# Side-chain swaps in an antibody Fv modelled against GldC

The target was the bacterial gliding motility protein GldC: MKQSEIKFTVSLDEEKVPVKLEWEASDSGMEGTKVCNATLLTIWDPNENTTLRIDLWTKDMLVDDMKRFFYENFFTLADTYQRATNDVELSSEIKKFATEFGKKAGILESTKL

The starting Fv, with its heavy chain (HC) and light chain (LC) each numbered sequentially, was: VH: QVQLQESGPGLVAPSQSLSITCTVSGFFLIFYAVNWVRQPPGKGLEWLGMIDSFGDTGYNSALKSRLSISKDNSKSQVFLKMNSLHTDDTARYYCARGHPDSLDYWGQGTTLTVSS VL: DIVLTQSPASLSASVGETVTITCRASGNAYGGVAWYQQKQGKSPQLLVYYTDVLADGVPSRFSGSGSGTQYSLKINSLQPDDFGSYYCQHLIYGYSTFGGGTKLEIK

A model of the two together, with the target as the first chain:
């Protein structure tokens, strides 16, 4: 059995506000730890049959970066959903919403004439 | 800066096997899919297959029996293997990075000629 | 598997004209259509993805449209640098196909 690790380290200021997030993953091609400004961790708990979530972001996470982060998450969730379920139609509906979100949030450009 | 570069044998005899390596930089394979596309001389683009960030693959159904795509995340390399080559497999072979419903970065391609 | 029928196969036009290239899918593509430009001797470059979203750095005179089985790329006010080949692509997770291509030549 092989094991891989994903580690997050959260640095807090005196008011316990996140000021730095660091992460590392084994078997990734990465050397050492990397800094990030946001992460959304979601966990399926099989005992309670529910989703647990840990949302972390630092003072350095800009509002516009957060908008793009959500936009990209919607696309990634759609692909994961299709891979797990083979449901192309609903995955495509999520991507349609993601594109509309990106346009309305001002991070995409559309040239519909 | 995102880059992809293909390297392969250039010339191969019929019935032998092809092995092409795509070396990537500026991104990590644990986060992105990589696709293979070929283009015969003077003809259009043909999708061959892909490998996603988790190592799952998809193939062109007409070629599936002859294709194998694999990767090594730590070396930033993606491998295309094709068996039982025929002269019709003569083409320029590209690897390209998958981004939501598109191929946003392409290598410059490497030419394979299948000839005696 | 979805088949893309791209038309026309070739097109001659003058600088300043507006042209439209079409891509018909054999089944619902769910908006998952991208467009590429390929100049002779060069790799393809992404122009438009997910029907009508411009890739970074692409001039706004390029535009995509469509739904269901019918998709189009429109090029307004052709420039000398726009001549080359154009391809549509349908991409969903785990599968992709290309249209047959359109050669756009100067008249």
């Amino acid at each position: 059995m092989k094991q891989s690790e994903i580690k997050f380290t959260v640095s807090l200021d005196e008011e316990k506000v996140p000021v730095k997030l660091e992460w590392e993953a084994s078997d990734s091609g990465m050397e050492g730890t990397k800094v990030c400004n946001a992460t959304l961790l979601t966990i399926w708990d099989p005992n309670e049959n529910t989703t647990l979530r840990i949302d972390l972001w630092t003072k350095d996470m800009l509002v516009d970066d957060m908008k793009r982060f959500f936009y990209e998450n919607f696309f990634t969730l759609a692909d994961t959903y299709q891979r797990a379920t083979n449901d192309v139609e609903l995955s495509s509906e999520i991507k349609k919403f993601a594109t509309e979100f990106g346009k309305k949030a001002g991070i995409l450009e559309s040239t519909k004439l | 800066q995102v880059q992809l570069q293909e390297s392969g044998p250039g010339l191969v005899a019929p019935s032998q096997s092809l092995s092409i390596t795509c070396t990537v930089s500026g991104f990590f394979l644990i986060f992105y899919a990589v696709n293979w596309v070929r283009q015969p001389p003077g003809k259009g683009l043909e999708w061959l297959g892909m490998i996603d960030s988790f190592g799952d693959t998809g193939y062109n159904s007409a070629l599936k029996s002859r294709l194998s795509i694999s990767k090594d995340n730590s070396k930033s390399q993606v491998f295309l293997k094709m068996n039982s080559l025929h002269t019709d497999d003569t083409a320029r072979y590209y690897c390209a990075r998958g981004h939501p419903d598109s191929l946003d970065y392409w290598g410059q391609g490497t030419t394979l000629t299948v000839s005696s | 598997d979805i088949v893309l029928t791209q038309s026309p196969a070739s097109l001659s036009a003058s600088v300043g004209e507006t042209v439209t290239i079409t891509c018909r899918a054999s089944g619902n593509a769910y908006g998952g259509v991208a467009w590429y430009q390929q100049k002779q001797g060069k790799s393809p470059q992404l122009l438009v993805y997910y029907t009508d979203v411009l890739a970074d750095g692409v001039p706004s005179r390029f535009s995509g449209s469509g739904s269901g089985t019918q998709y189009s790329l429109k090029i307004n006010s052709l420039q000398p640098d726009d001549f080359g080949s154009y391809y549509c692509q349908h991409l969903i997770y785990g599968y992709s196909t290309f249209g047959g291509g359109t050669k756009l030549e100067i008249k």

All structures and binding effects described here were inferred by computation, not observed in experiments.

## 1. HC F31H

The swap F31H in CDR-H1 left predicted affinity unchanged from the parent sequence, meaning the best design so far. HC Phe31 had rested against target Trp23, whereas the more polar histidine found no lasting partner. HC Phe28 also lost touch with target Gly29. Neither contact appeared essential, and the swap was not kept.

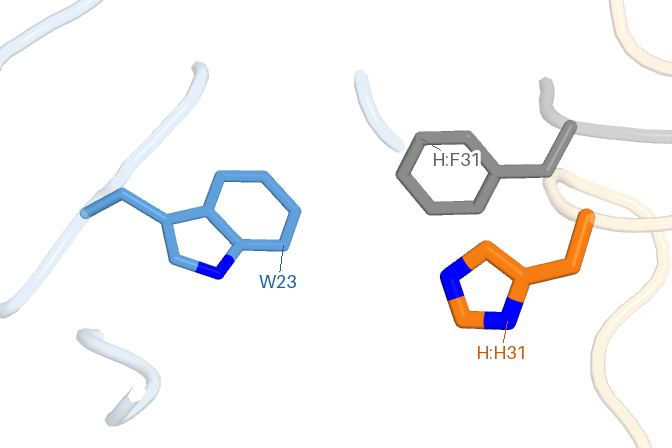
HC F31H beside target Trp23, with the old side chain in gray, the new one in orange and target residues in blue. Only one of the repeated predictions is pictured each time, with dashes for its possible hydrogen bonds; some don't hold up in repeat predictions, and the text doesn't count them.

## 2. LC Y49N

The framework swap Y49N had a neutral predicted effect and was set aside. LC Tyr49 had only grazed target Tyr71 and Leu108, and the shorter asparagine made no stable contact. Neighboring LC Tyr50 lost its hydrogen bond to the backbone of target Ser92 but reached Phe75, so losses and gains may have cancelled.

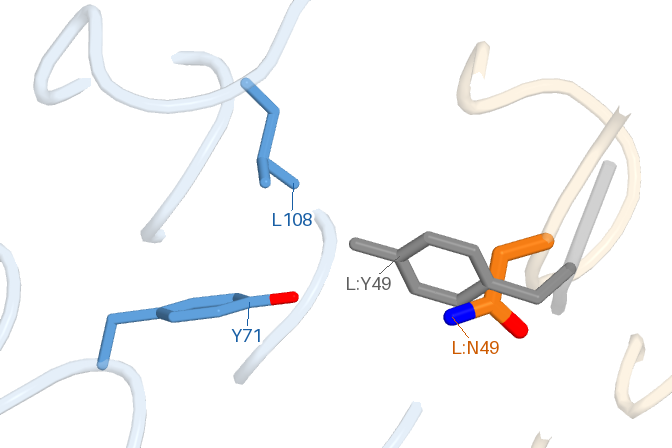
LC Y49N with target Tyr71 and Leu108.

## 3. HC D56I

With D56I in CDR-H2, predicted affinity stayed about level. HC Asp56 had formed a salt bridge with Arg83 on a target helix, and isoleucine packed against that residue instead. Arginine offers a hydrocarbon stem as well as a charged tip, which may explain why either partner served. The parent sequence kept its aspartate.

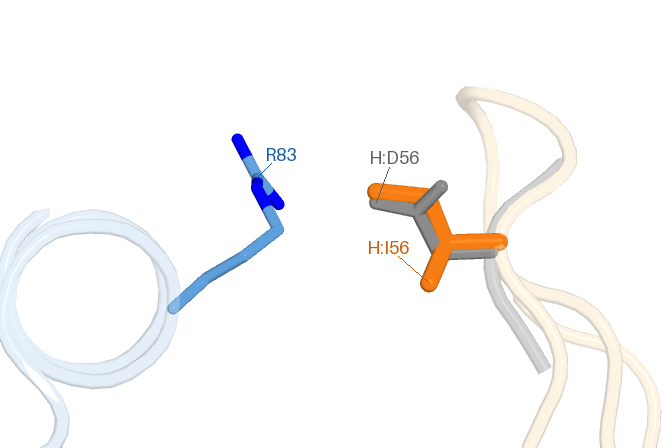
HC D56I with target Arg83.

## 4. HC F31I

F31I was predicted neither to strengthen nor to weaken binding. Isoleucine preserved the nonpolar contact with target Trp23, while HC Phe28 reached target Lys34 and LC Tyr50 hydrogen-bonded to the backbone of target Lys96. An aromatic ring seemed unnecessary at HC 31, but the swap offered no advantage and was dropped.

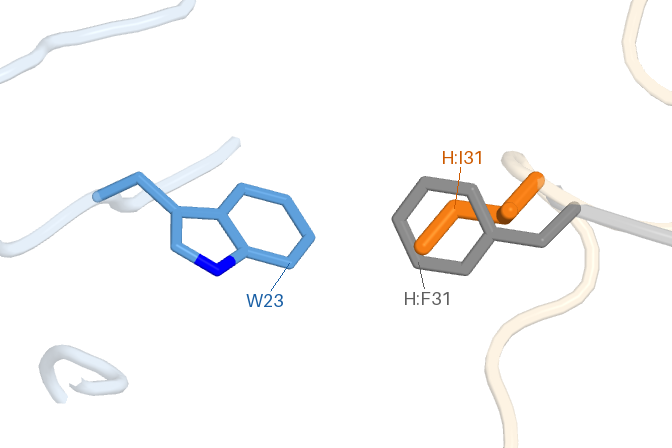
HC F31I with target Trp23.

## 5. HC F54S

The CDR-H2 variant F54S was expected to bind about as well as the parent sequence, which stayed in place. HC Phe54 had lain against target Arg83, and serine hydrogen-bonded to it. A small polar group apparently did as much here as a large ring.

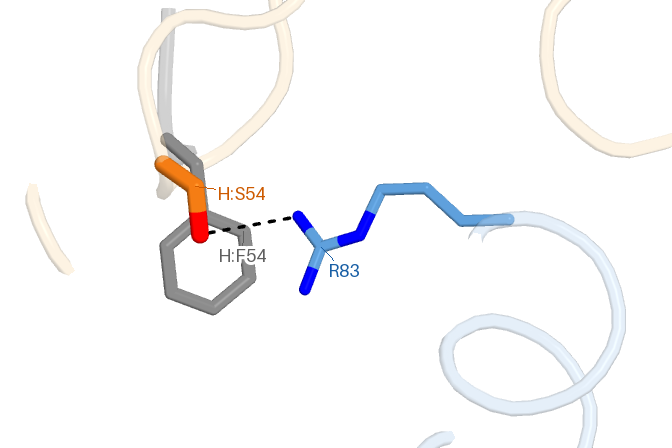
HC F54S with target Arg83.

## 6. LC Y50F

Y50F in CDR-L2 was predicted to strengthen binding, and this variant became the parent sequence. Removing the hydroxyl ended the hydrogen bond to the backbone of target Ser92. The ring remained against target Lys95, Lys96 and Thr99 and also met Phe75, while LC Leu54 lost a backbone hydrogen bond to target Glu109.

The Phe75 contact alone was an unlikely explanation, since tyrosine had made it in variant 2 without benefit. More plausibly, a patch built from an aromatic ring and lysine stems suited a wholly nonpolar side chain, and the hydroxyl's bond had not repaid the cost of leaving water.

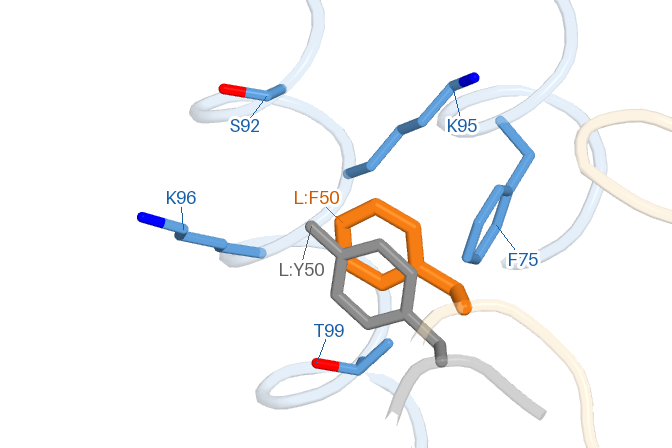
LC Y50F with target Phe75, Ser92, Lys95, Lys96 and Thr99.

## 7. HC F54N

For F54N, predicted affinity was essentially the same as before. Asparagine only brushed target Arg83, where phenylalanine had packed against it. Giving up most of that contact at no evident cost suggested that HC 54 contributed little. The swap was not retained.

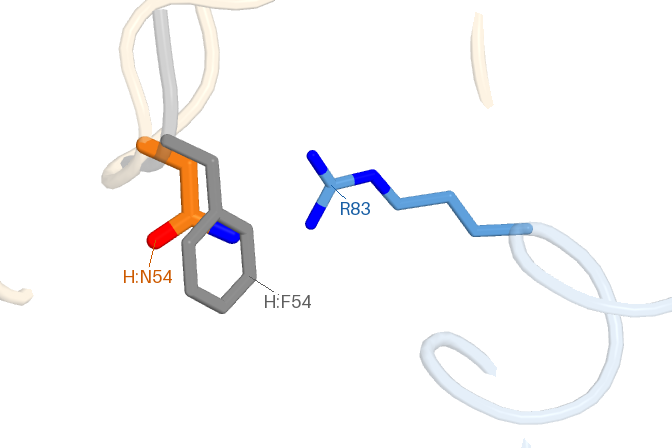
HC F54N with target Arg83.

## 8. LC Y30L and LC D56Q

Together, Y30L in CDR-L1 and D56Q in CDR-L2 made no appreciable difference to predicted binding, and neither was carried forward. LC Tyr30 had spanned Val88, Glu89 and Ser92 on a target helix, while leucine reached only Glu89. LC 56 had no steady partner in either form. The smaller footprint seemed tolerable, at least in this pairing.

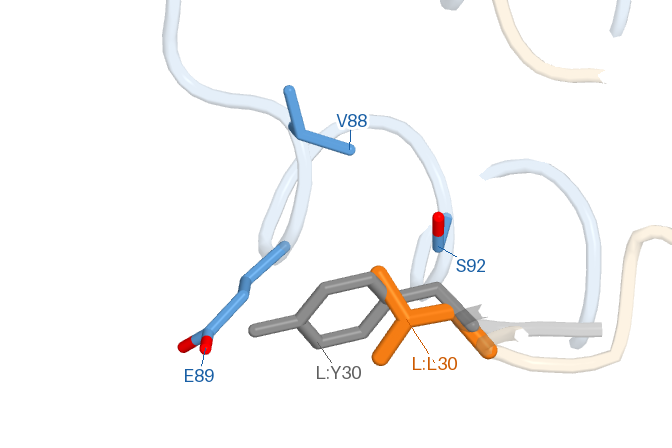
LC Y30L with target Val88, Glu89 and Ser92.

## 9. HC D101E

D101E in CDR-H3 was predicted to diminish binding and was rejected. Like aspartate, glutamate formed a salt bridge with target Lys95 while lying near the like charge of target Asp79. The longer side chain also touched target Phe75, and LC Phe50 lost its contact with that ring. The extra methylene may have crowded the site without relieving the repulsion.

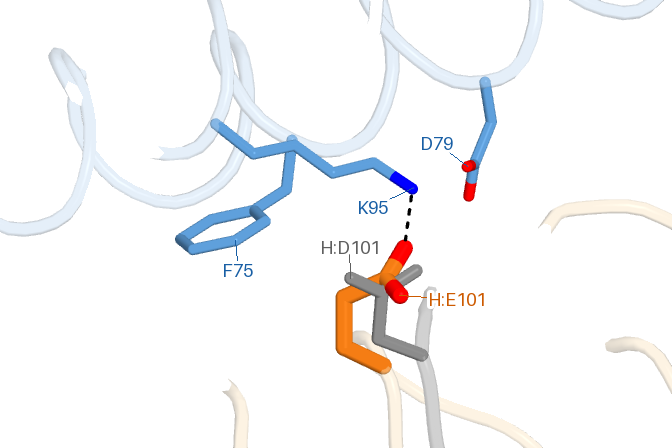
HC D101E with target Phe75, Asp79 and Lys95.

## 10. HC F28M

The predicted effect of F28M in CDR-H1 was negligible, so phenylalanine stayed. HC Phe28 had covered Gly29, Met30 and Lys34 in the target's loops, whereas methionine retained only Met30. A flexible nonpolar contact there appeared to be sufficient.

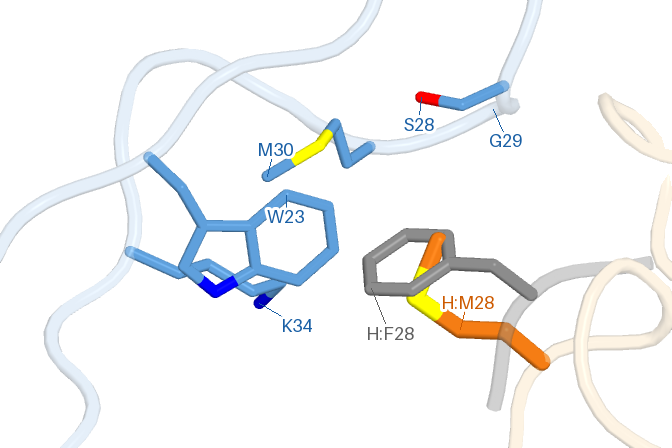
HC F28M with target Trp23, Ser28, Gly29, Met30 and Lys34.

## 11. LC F50Y and LC V53W

The variant combining F50Y and V53W in CDR-L2 was expected to be a weaker binder and was discarded. LC Tyr50 regained the hydrogen bond to the backbone of target Ser92 but lost Lys96. LC Val53 had touched target Thr99 and Leu108; tryptophan kept Thr99 and exchanged Leu108 for Tyr71 and Gly102.

LC Asp52, Leu54 and Ser63 all let go of target Thr111, suggesting that the bulky indole had displaced the target's tail. Its share of the loss was uncertain, because the other swap undid an earlier gain.

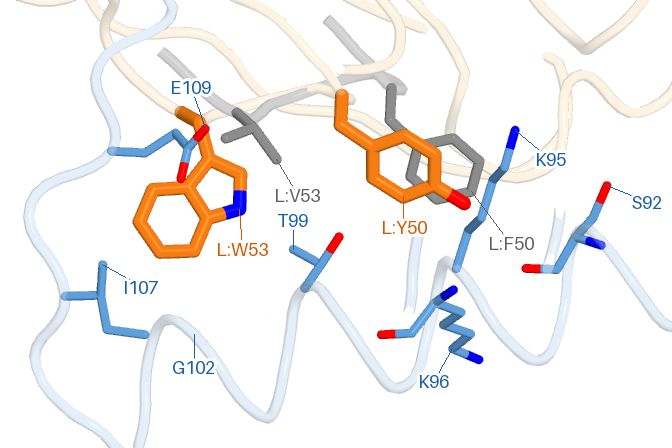
LC F50Y and V53W with target residues including Ser92, Lys95, Lys96, Thr99 and Gly102.

## 12. HC F31G

Predicted affinity was higher with F31G, which entered the parent sequence. Glycine gave up the contact with target Trp23, but neighboring HC Ile30 took it over. HC Asp101 also reached target Phe75, while LC Asp52 lost a backbone hydrogen bond with target Thr111.

Histidine had likewise abandoned Trp23 with no gain, so losing that contact was not in itself the explanation. Glycine's lack of a side chain and its greater backbone freedom may have let the loop settle more favorably.

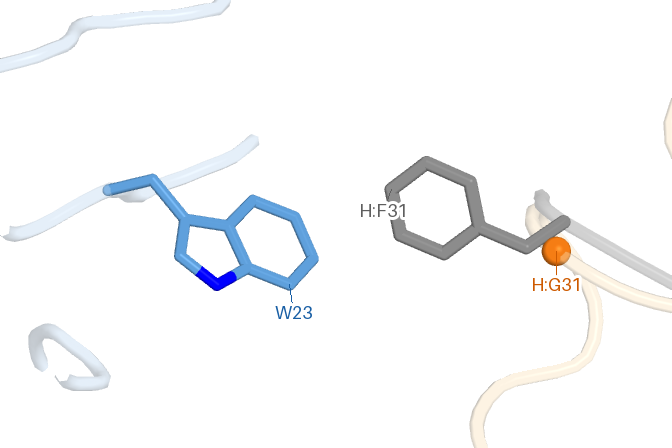
HC F31G with target Trp23.

## 13. LC Y30D and LC F50Y

Pairing Y30D with F50Y had a strongly negative predicted effect, and both swaps were abandoned. LC Asp30 formed a salt bridge with target Lys96 but surrendered the tyrosine's packing on Val88, Glu89 and Ser92. LC Tyr50 hydrogen-bonded to the backbone of target Lys96 and lost Phe75.

The new polar bonds apparently could not replace the lost packing, and a carboxylate may also have been unwelcome near target Glu89. The cost of Y30D alone remained unknown.

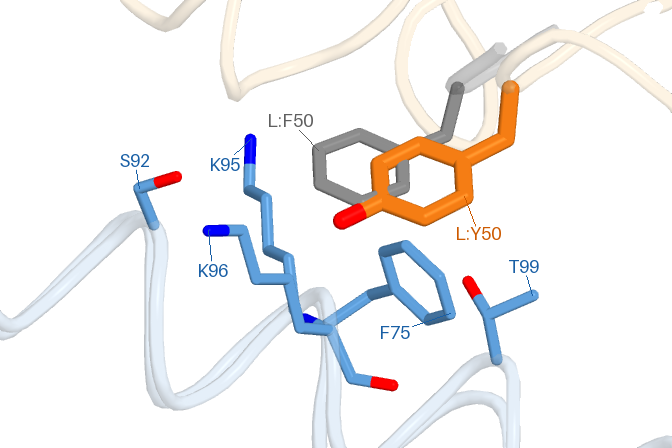
LC F50Y with target Phe75, Ser92, Lys95, Lys96 and Thr99.

## 14. LC F50L and LC L54E

F50L and L54E, both in CDR-L2, were together predicted to weaken binding, so the parent sequence stood. Leucine at LC 50 held target Phe75 and Thr99 but no longer covered Lys95 or Lys96. LC Leu54 had merely skimmed target Glu109 and Thr111. Glutamate packed on Thr111 and made a backbone hydrogen bond with Glu109, but brought a like charge close to it. Reduced coverage, repulsion or both could have been responsible.

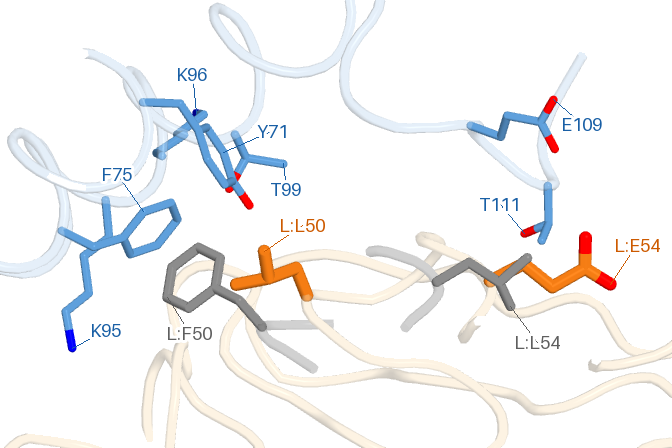
LC F50L and L54E with target residues including Phe75, Lys95, Lys96, Thr99, Glu109 and Thr111.

## 15. HC F54E and LC Y93H

Combining HC F54E with Y93H in CDR-L3 left predicted affinity roughly where it was, and neither swap was adopted. HC Glu54 replaced packing on target Arg83 with a salt bridge. LC Tyr93 had leaned on target Gln82 and Arg83; histidine kept the Arg83 contact and made a backbone hydrogen bond with Gln82. These polar bonds seemed worth about as much as the packing they replaced.

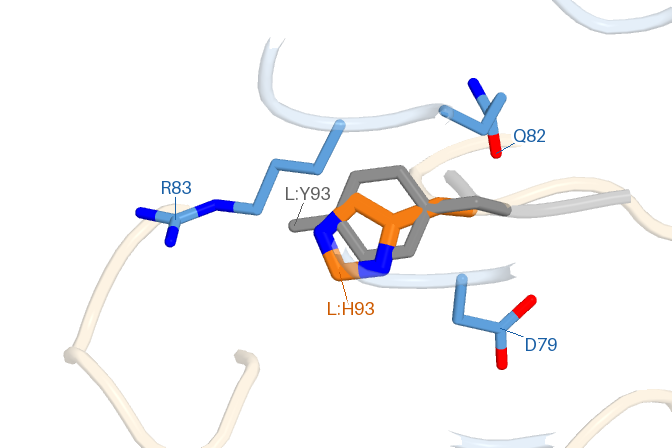
LC Y93H with target Asp79, Gln82 and Arg83.

## 16. HC P100Y and LC Y30W

Predicted affinity was lower when P100Y in CDR-H3 was joined with LC Y30W, and the pair was rejected. HC Pro100 had touched target Phe75, while tyrosine also reached Tyr71 and hydrogen-bonded to Glu72. LC Trp30 kept target Glu89 and Ser92 but lost Val88. New backbone hydrogen bonds linked the LC to target Glu109 and Thr111.

These mostly added contacts did not explain the decline. Either larger ring might have introduced strain.

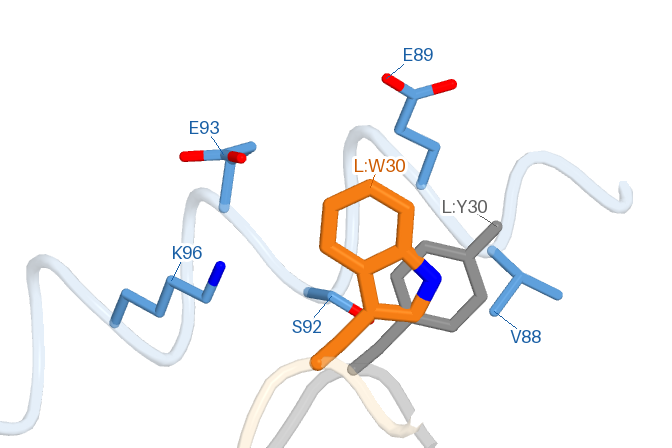
LC Y30W with target Val88, Glu89, Ser92, Glu93 and Lys96.

## 17. HC P100L and HC D101S

The adjacent CDR-H3 swaps P100L and D101S were predicted to boost binding, and both joined the parent sequence. HC Leu100 extended the proline's contact with target Phe75 to include Glu72. HC Ser101 stayed against target Phe75 and traded the salt bridge with Lys95 for a hydrogen bond, removing the negative charge beside Asp79. LC Tyr49, Ile92 and Tyr93 gained packing on target Tyr71, Val88 and Asp79, respectively.

Relief of repulsion and a better nonpolar fit were both plausible causes, but neither swap was tried alone.

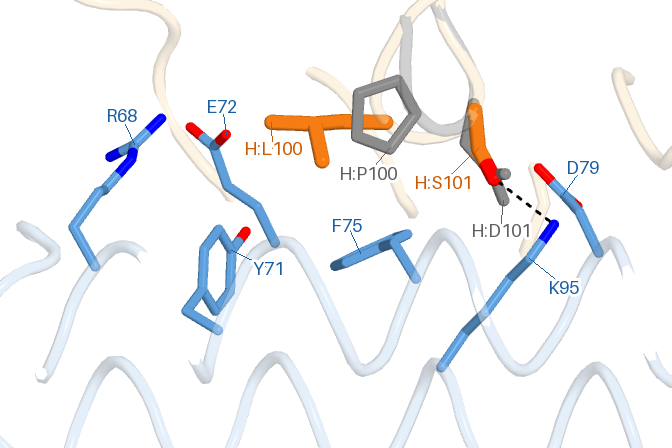
HC P100L and D101S with target Arg68, Tyr71, Glu72, Phe75, Asp79 and Lys95.

## 18. HC F54E

On its own, F54E had no notable predicted effect and was not kept. Glutamate packed against target Arg83, as phenylalanine had, without forming the salt bridge seen in variant 15. That ion pair therefore seemed unreliable, and the position again appeared indifferent to side-chain chemistry.

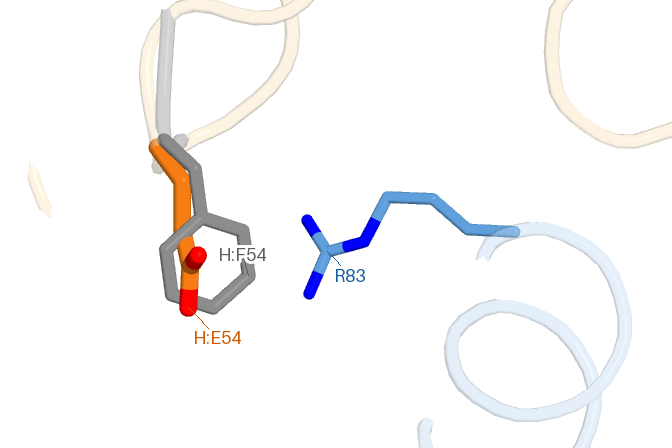
HC F54E with target Arg83.

## The final design and the preferences of GldC

The best design was variant 17, carrying LC Y50F with HC F31G, P100L and D101S. It was expected to be a much stronger binder than the starting Fv, and its interface was modelled with confidence.

Its sequence was: VH: QVQLQESGPGLVAPSQSLSITCTVSGFFLIGYAVNWVRQPPGKGLEWLGMIDSFGDTGYNSALKSRLSISKDNSKSQVFLKMNSLHTDDTARYYCARGHLSSLDYWGQGTTLTVSS VL: DIVLTQSPASLSASVGETVTITCRASGNAYGGVAWYQQKQGKSPQLLVYFTDVLADGVPSRFSGSGSGTQYSLKINSLQPDDFGSYYCQHLIYGYSTFGGGTKLEIK

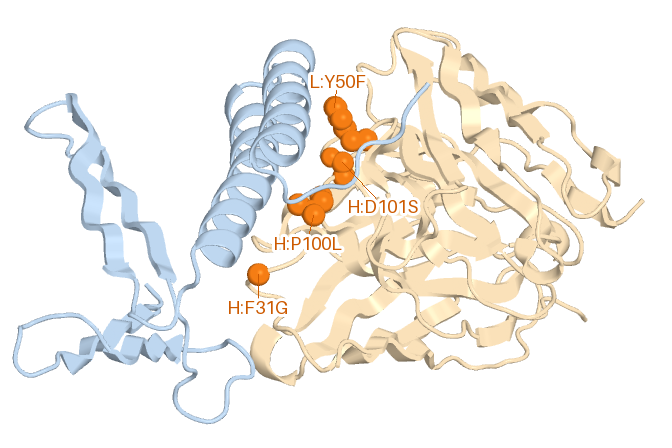
The whole final complex, with the target in pale blue, the binder in pale orange and side chains that differ from the start as orange spheres.

The predictions placed the heart of the interface on the target's helical surface around Phe75, Lys95, Lys96 and Thr99. They favored a nonpolar aromatic ring at LC 50, together with an aliphatic side chain at HC 100 and a small, uncharged hydrogen-bonding one at HC 101. Near target Trp23 they favored glycine at HC 31, with HC Ile30 supplying the packing.

Around this center, the favored design kept LC Tyr30 over target Val88, Glu89 and Ser92, and compact LC Val53 against target Thr99 and Leu108. LC Asp52 paired with target Lys103 and helped hold Thr111. HC 54 and HC 56, facing target Arg83, accepted both polar and nonpolar side chains with no predicted gain.

The predictions disfavored glutamate at HC 101 and a hydroxyl on the LC 50 ring. More tentatively, because the evidence came from paired swaps, they argued against leucine at LC 50, acidic residues at LC 30 or LC 54, and bulkier rings at LC 30, LC 53 or HC 100. Overall, they favored snug nonpolar packing and freedom from nearby like charges over additional salt bridges or sheer size.